# Minibinder design review: a prophage DNA repair protein

The target was a prophage DNA repair protein from Pseudomonadota.

Target sequence: MPIKPLLSETYSENDILASAANILEEKFTQTPTFSSAAETKSFLQFKMAALEHETFCIMHLNSQHHLIEFEELFRGTINAAAVYPREVVKSVLAHNASAVILVHNHPSGVPEPSESDKTLTRSLKAALALIDVPVLDHIVVGKECVSFAERGLL

Starting binder sequence: GNDDDQEFFIELFEELFDEWLDARDGDDDDDDDADDEFRRLLREYRRTGNPATRRALIRWWRRNSRRSRRSRRRARRRRRRRRRRR

Structure prediction before any mutation:
């Protein structure tokens, strides 16, 4: 007689995506996050693509570019007036990060960076430069991910 | 410009230092030395805006943040315990 597994358990699409994201997040604490751009984009897609509102997040990295923490910092319309450089810098210092990746999503699904996104990125880079923390990339999450670094926008 | 960047940095690090003071152990001589060092560096940075002094304040934070302090306290206690086992 075959042994039947626990078939009463059901897994929603969101449960599967969350589990995949957790696996990648744990990997990033042990290996450099940028060692696989595809895995980084997949992680962010699993975390953020289905969100119904704009969310600004930071990947805090140590000196080996291992992930310290993926932090949601601000929720709501993302622009230079809403994301305060002081709060970003304070959070980066609190995490003792050596480098960061900036992240936010476009609920529309269209990941093209806006002019507001570009202005915000420049402002945050300037503020973080004061504490010697480079912004390694800014990733916009929609149906797919767009990298500022790959576009020459960083 | 540069004056705005200097003031931004000073205000932020004053806030961080105040939080560090509230969390410090008052009986630790290393904390007294760190207190004196921070105050000296901040006075110098306020007076000069020297990037080297700014970098020294960043190094101060990296050495003295709660995460780093907790780690060093655990290592120091382990060394003391090893000596007492003689």

All structures, and every verdict on whether a swap strengthened, weakened or preserved binding, came from computation rather than measurement.

## 1. Glu19Gln + Ile58Phe + Arg62Trp

In the starting binder, Glu19 formed a salt bridge with target Lys90, Ile58 lay against target Ile131, and Arg62 hydrogen-bonded to target Asn96 and the Ala97 backbone. Predicted affinity fell sharply. The variant could not be placed reliably on the target. Removing a charge pair while adding bulky rings to helix 3 may have spoiled the fit.

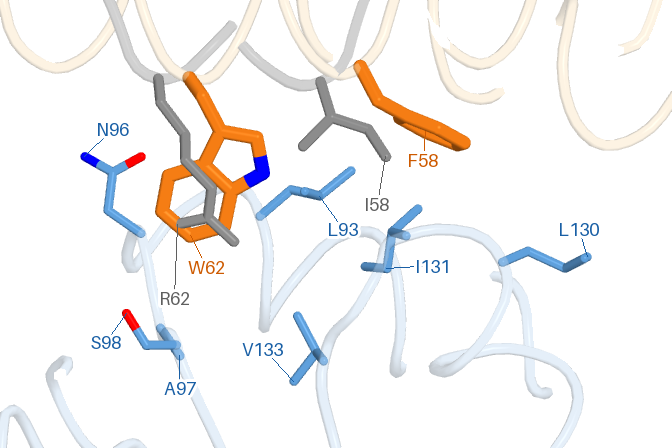
Arg62Trp and Ile58Phe near target Asn96, Ala97 and Ile131, with old side chains gray, new ones orange and target residues blue. The close-ups each come from a single predicted structure, whose polar contacts are dashed; only those that persist from model to model count as bonds in the text.

## 2. Phe13Tyr + Ile58Met

The binder's Phe13, on helix 1, touched target Leu93, while its Ile58 met target Ile131. The pair of swaps brought a large fall in predicted affinity, and no trustworthy binding mode emerged. A hydroxyl in nonpolar surroundings or a more flexible chain at position 58 could have been responsible.

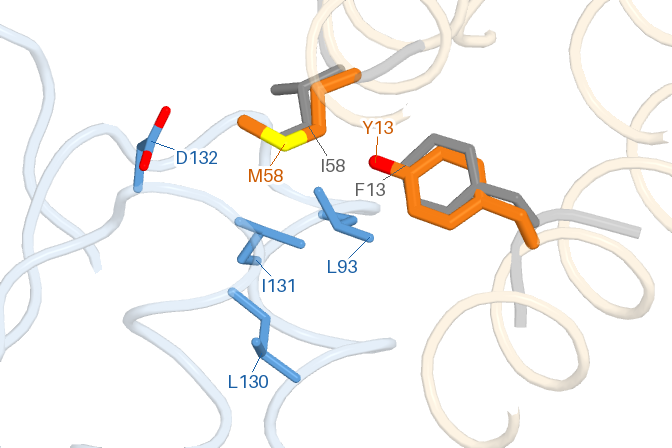
Ile58Met and Phe13Tyr beside target Leu93 and Ile131.

## 3. Phe8Arg + Leu12Ile + Ile58Glu

On binder helix 1, Phe8 nestled among target Pro85, Arg86, Val89 and Leu130, and Leu12 touched target Val89 and Lys90. Binder Ile58 covered target Ile131. Predicted affinity dropped steeply.

The binder shifted, and its Glu15 lost a salt bridge to target Lys90. Arg8 touched target Pro85 and hydrogen-bonded to target Ser123, while Ile12 met target Arg86 and Val89. Glu58 still reached target Ile131 but lay near the target's negative Asp132. Putting charges into hydrophobic contacts probably cost more than the new hydrogen bond returned.

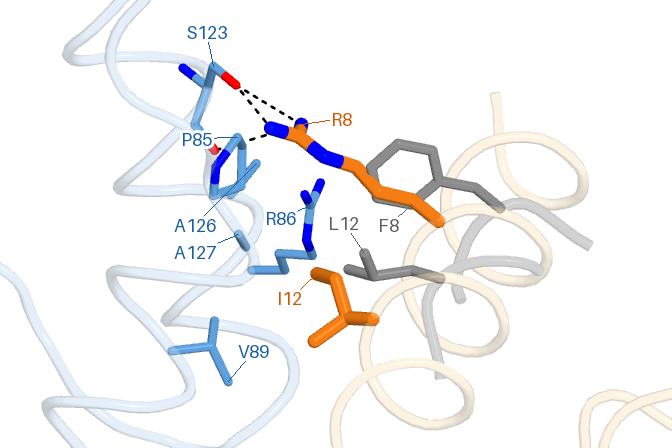
Phe8Arg and Leu12Ile near target Pro85, Val89 and Ser123, with the old binder laid onto the new pose.

## 4. Arg55Gln + Arg67His

Both binder arginines were peripheral: Arg55 on helix 3 grazed target Asp132, and Arg67 on helix 4 brushed target Ala94, His95 and Asn96. Predicted affinity fell. Neither replacement kept a lasting contact. Weaker attraction to target Asp132 was one possibility, but such faint contacts explained little.

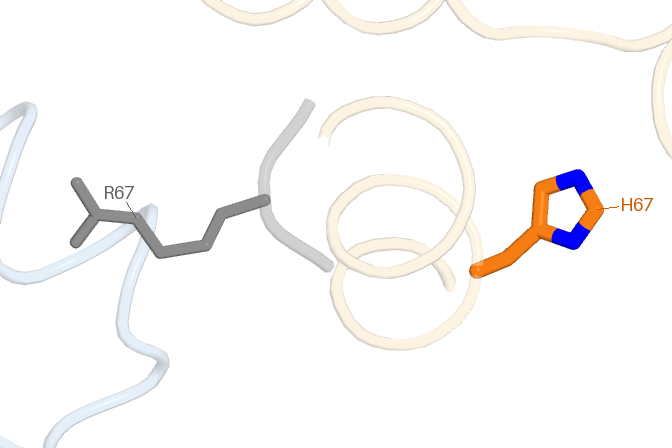
Arg67His, with the old binder laid onto the new pose and no target residue close enough to draw.

## 5. Glu11Arg + Leu12Met

Binder Glu11 just reached target Arg86, and Leu12 rested on target Val89 and Lys90. The result was a fall in predicted affinity, so the starting design remained the parent sequence.

Arg11 made no persistent contact, and Met12 kept only target Val89. Despite some new packing nearby, binder Phe8 lost target Val89 and binder Glu15 lost its bridge to target Lys90. Either swap may have unsettled helix 1, the arginine by facing a positive patch and the methionine by its different shape.

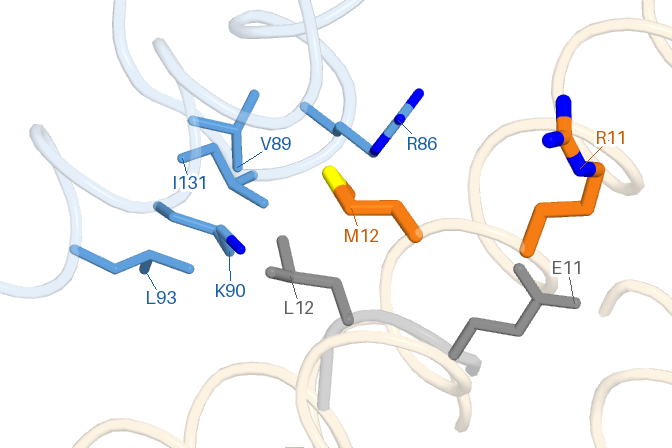
Leu12Met and Glu11Arg beside target Arg86, Val89 and Lys90.

## 6. Phe13Met + Trp61Tyr

Binder Phe13 and Trp61, from helices 1 and 3, both leaned on target Leu93, and Trp61 also hydrogen-bonded to its backbone. Predicted affinity rose, and this variant became the parent sequence.

Tyr61 stayed against target Leu93 without the hydrogen bond, Met13 had no regular target partner, and binder Leu16 gained contact with target Lys90. The smaller side chains may have let the helices settle more comfortably, although this trial did not separate the swaps.

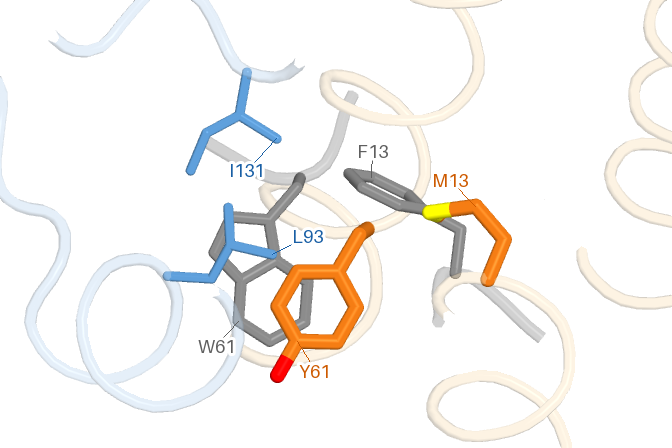
Trp61Tyr and Phe13Met near target Leu93 and Ile131.

## 7. Phe9Met + Arg46Lys + Ile58Leu

In the new parent sequence, Phe9 touched target Leu130, Ile58 touched target Ile131, and Arg46 on helix 2 lay outside the interface. Predicted affinity rose again, and all three swaps were carried forward.

Met9 and Leu58 kept the same partners, Lys46 stayed uninvolved, and binder Arg54 gained a salt bridge to target Asp132. Reshaping the hydrophobic contacts plausibly helped that charge pair form, but no single swap could be credited.

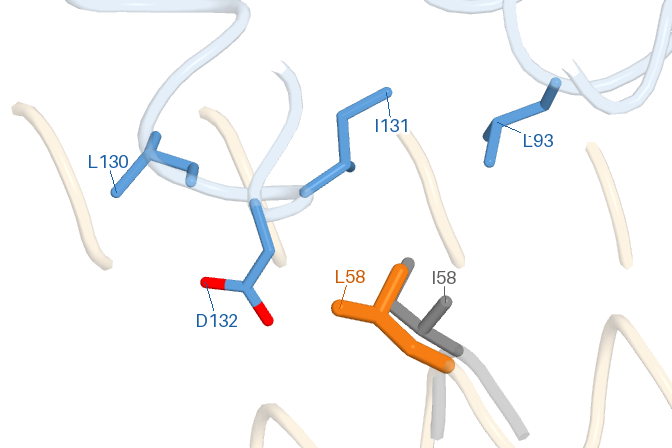
Ile58Leu among target Leu93, Leu130, Ile131 and Asp132.

## 8. Gln6Lys + Asp32Arg + Leu42Phe

Binder Gln6 on helix 1, like Asp32 and Leu42 on helix 2, had no sustained contact with the target. Predicted affinity was essentially unchanged, and the swaps were not kept. The new residues also stayed off the interface, which probably explained the tolerance. An added contact between binder Leu12 and target Arg86 brought no evident benefit.

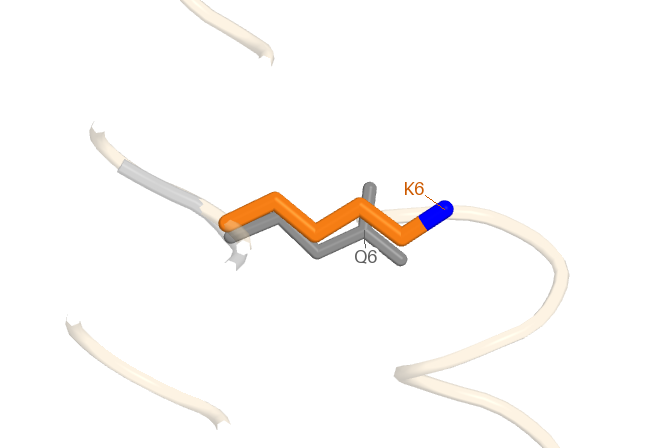
Gln6Lys, with no target residue near enough to draw.

## 9. Glu44Arg + Arg66Leu

Neither Glu44 on binder helix 2 nor Arg66 on helix 4 engaged the target consistently. Predicted affinity held level, and the parent sequence stood. The replacements found no partners either, suggesting that charge at these positions mattered little.

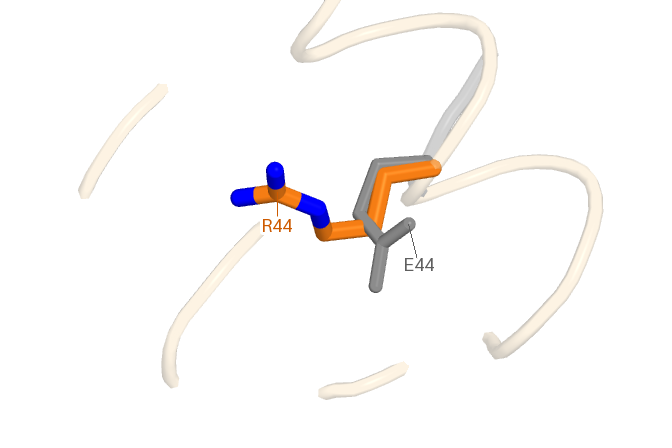
Glu44Arg, with no target residue within drawing range.

## 10. Phe8Met + Leu12Ile + Arg55Tyr

Binder Phe8 now sat among target Pro85, Arg86, Val89, Ala127 and Leu130. Leu12 touched target Val89, and Arg55 skimmed target Asp132. These swaps sent predicted affinity far below that of the parent sequence.

Met8 no longer reached target Val89 or Leu130, and binder Arg54 lost its salt bridge. Ile12 spread onto target Arg86 and Lys90, while Tyr55 remained marginal. A flexible chain probably could not fill the site as the flat ring had, however hydrophobic it was.

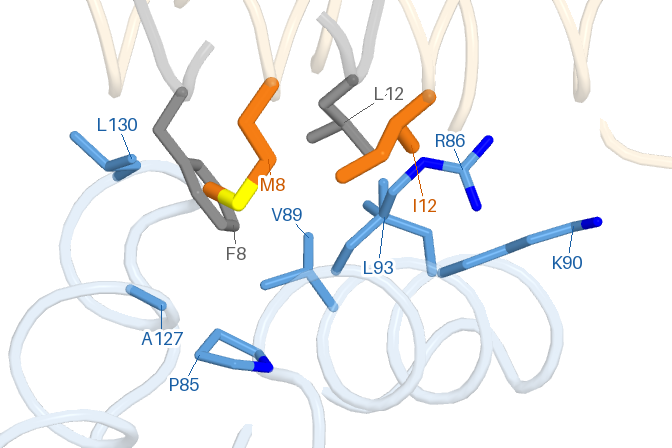
Phe8Met and Leu12Ile near target Pro85, Arg86, Val89 and Leu130.

## 11. Phe8Tyr + Glu19Arg

The binder's Phe8 spanned the target helices carrying Val89 and Leu130, and its Glu19 paired with target Lys90. Predicted affinity fell heavily.

Tyr8 retained only target Arg86 and Leu130, and Arg19 put a positive charge beside target Lys90, which also lost contact with binder Leu16. New hydrogen bonds from binder Arg62 to target Asn96 and Ala97 did not compensate. Both repulsion and a poorly seated ring likely contributed.

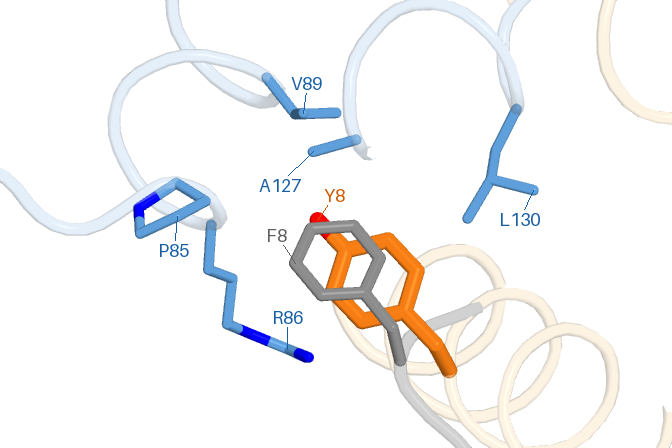
Phe8Tyr among target Pro85, Arg86, Val89, Ala127 and Leu130.

## 12. Met13Phe + Asp25Glu

This trial restored the binder's original Phe13 and lengthened an acidic loop residue. Neither Met13 nor Asp25 had a stable target partner. There was no appreciable change in predicted affinity, and the parent sequence was retained.

Both new residues stayed off the target, though binder Arg54 lost its bridge to target Asp132. The result hinted that Tyr61 had mattered more than Met13 in trial 6, although the surrounding sequence had since changed.

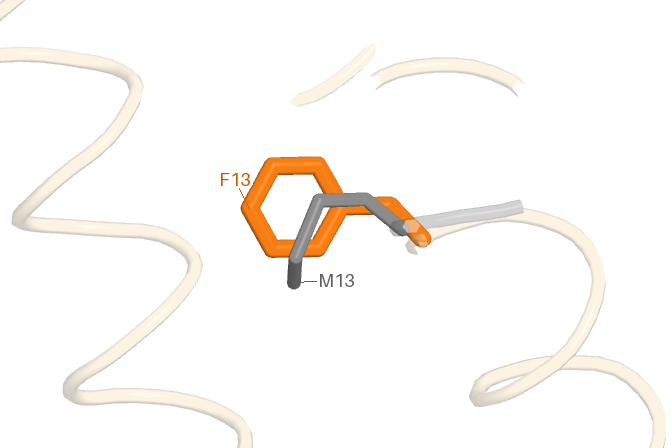
Met13Phe, with no target residue close enough to show.

## 13. Met13Phe + Asp33Ala

The same reversion was paired with a swap at Asp33 on binder helix 2, another residue outside the interface. Predicted affinity again stayed about the same, and neither swap was adopted. Phe13 and Ala33 made no lasting target contact. The bridge from binder Arg54 to target Asp132 disappeared once more, so it was unlikely to be the whole explanation for trial 7.

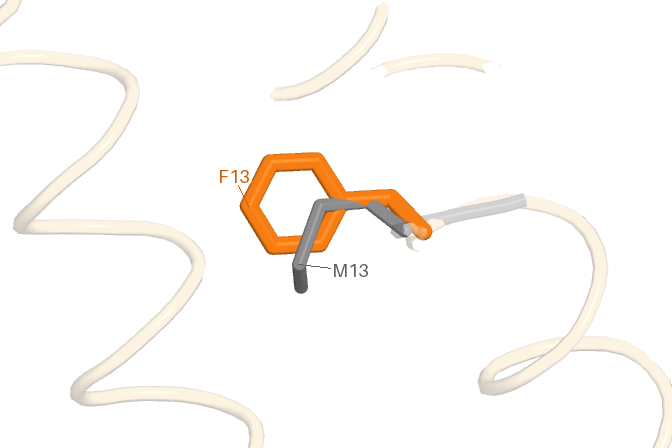
Met13Phe in this variant, with the target too distant to draw.

## 14. Glu11Leu + Glu15Asp + Leu16Gln

Along binder helix 1, Glu11 formed a salt bridge with target Arg86, Glu15 bridged target Arg86 and Lys90, and Leu16 lay alongside that lysine. A large fall in predicted affinity followed.

All three replacements made only glancing contact. Leucine has no charge, aspartate has less reach than glutamate, and glutamine is a poorer partner for lysine's hydrocarbon stem. Together they probably loosened the hold on the target's basic patch.

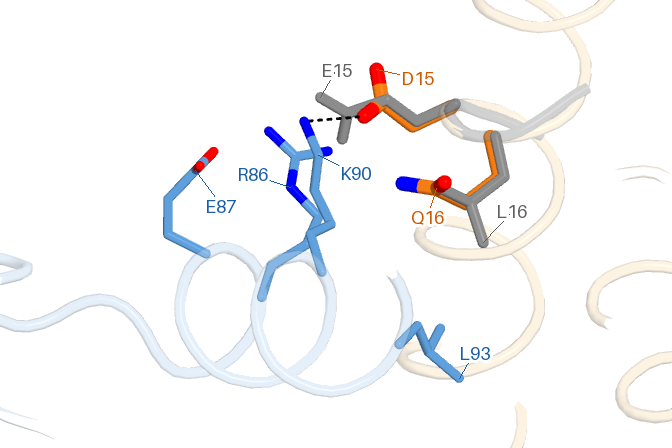
Glu15Asp and Leu16Gln beside target Arg86, Glu87 and Lys90.

## 15. Phe8Ala + Glu11Tyr + Arg54Met

Binder Phe8 filled the site between target Val89 and Leu130, and Glu11 paired with target Arg86. Arg54, on binder helix 3, touched target Leu130, hydrogen-bonded to its backbone and bridged to target Asp132. Predicted affinity plunged. The modelled complex was too uncertain to interpret, but removing the ring along with polar links from both helices probably left too little to anchor it.

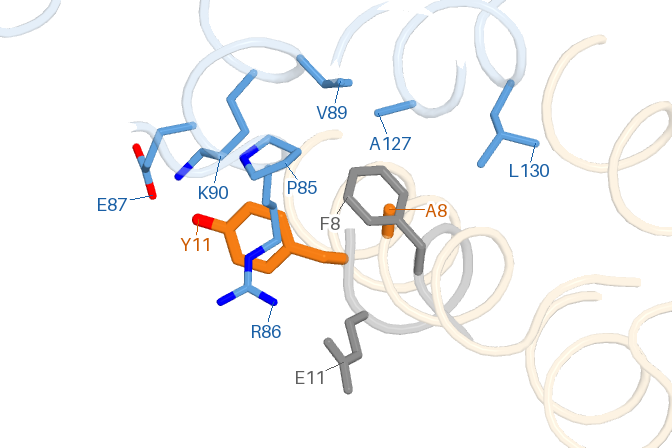
Phe8Ala and Glu11Tyr near target Arg86, Val89 and Leu130, with the variant laid onto the parent sequence's pose.

## 16. Asp5Asn + Leu12Phe

On binder helix 1, Asp5 rested against target Leu130 and Leu12 against target Val89. Predicted affinity fell by a wide margin, and the binder's position became uncertain. Phenylalanine may have been too bulky for position 12, though losing a negative charge near the start of the helix could also have hurt.

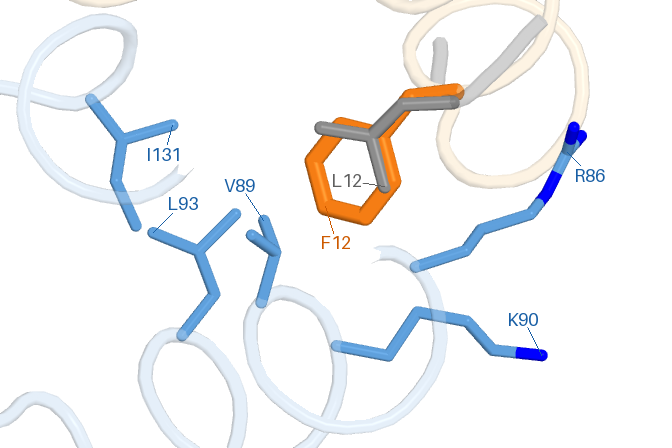
Leu12Phe near target Val89, Lys90, Leu93 and Ile131.

## 17. Phe8Tyr + Leu58Val

The binder's Phe8 contacted both target helices, and its Leu58 covered target Ile131. Predicted affinity went down.

Tyr8 held only target Leu130. Val58 still touched target Ile131, now joined by binder Met9, while binder Arg55 and Arg62 reached target Asp132 and Leu93 respectively. The reduced contact at position 8 suggested that the site accommodated a hydroxyl poorly, though the shorter valine may have contributed.

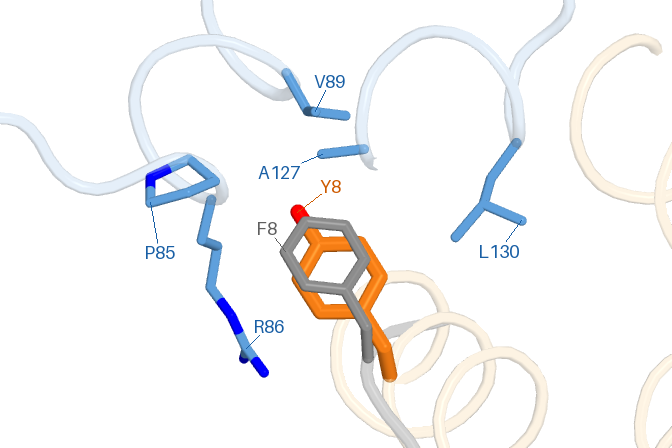
Phe8Tyr with target Pro85, Val89 and Leu130.

## 18. Phe8Tyr + Met9Asp

Binder neighbours Phe8 and Met9 both touched target Leu130, with the ring extending to target Pro85, Arg86, Val89 and Ala127. The fall in predicted affinity was severe, and no dependable arrangement was found. Aspartate is costly to bury against leucine, which may have compounded the difficulty with tyrosine.

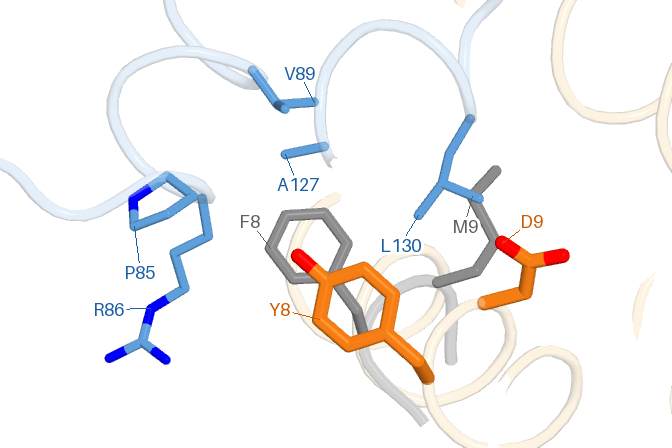
Phe8Tyr and Met9Asp near target Val89, Ala127 and Leu130.

## 19. Phe8Tyr + Glu15Asp + Arg55Ile

Binder Phe8 occupied its site between the target helices, Glu15 bridged target Arg86 and Lys90, and Arg55 lightly touched target Asp132. Predicted affinity fell steeply, leaving the parent sequence in place.

Tyr8 again kept only target Leu130, Asp15 bridged only target Arg86, and Ile55 had no regular partner. Binder Leu58 and Arg62 gained contacts with target Leu93 and Asn96 respectively, but these apparently could not offset the losses along helix 1.

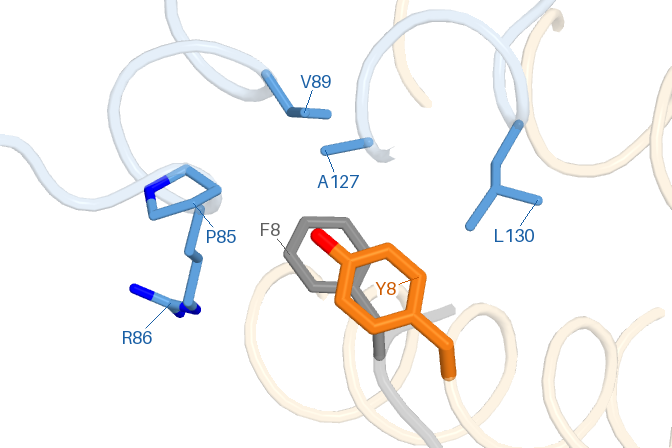
Phe8Tyr beside target Arg86, Val89 and Leu130.

## The best design and what the target favored

The best design came from trial 7 and carried Phe9Met + Phe13Met + Arg46Lys + Ile58Leu + Trp61Tyr. Its predicted affinity was far above that of the starting binder, and its interface was modelled with confidence.

Final binder sequence: GNDDDQEFMIELMEELFDEWLDARDGDDDDDDDADDEFRRLLREYKRTGNPATRRALLRWYRRNSRRSRRSRRRARRRRRRRRRRR

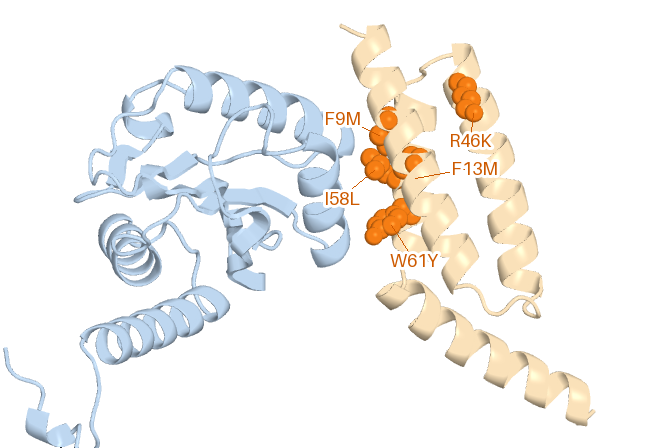
The final complex, with the target pale blue, the binder pale orange and side chains that differ from the start as orange spheres.

The predictions favored a binder whose helices 1 and 3 covered the target's hydrophobic patch with closely fitting side chains. Binder Phe8 appeared central, reaching target Pro85, Arg86, Val89, Ala127 and Leu130. Around it, the favored binder residues were Asp5 and Met9 against target Leu130, Leu12 against target Val89, Leu58 against target Ile131, and Tyr61 against target Leu93.

Beside that patch, the predictions favored long acidic side chains. Glutamates at binder positions 11, 15 and 19 met target Arg86 and Lys90, with binder Leu16 along the lysine. On the other edge, binder Arg54 engaged the target's Leu130 backbone and Asp132, although its salt bridge seemed dispensable. The swaps tried on helix 2 were tolerated.

Predicted affinity fell in every variant that replaced binder Phe8, even with tyrosine, or changed Leu12, put a charge at position 9 or 58, or shortened, neutralized or reversed the interface glutamates. It also fell whenever the peripheral binder Arg55 was replaced, for unclear reasons. Because swaps always came in groups, these cautions were inferences from the overall pattern, which favored keeping the phenylalanine and its acidic neighbours while modestly reshaping the hydrophobic residues around them.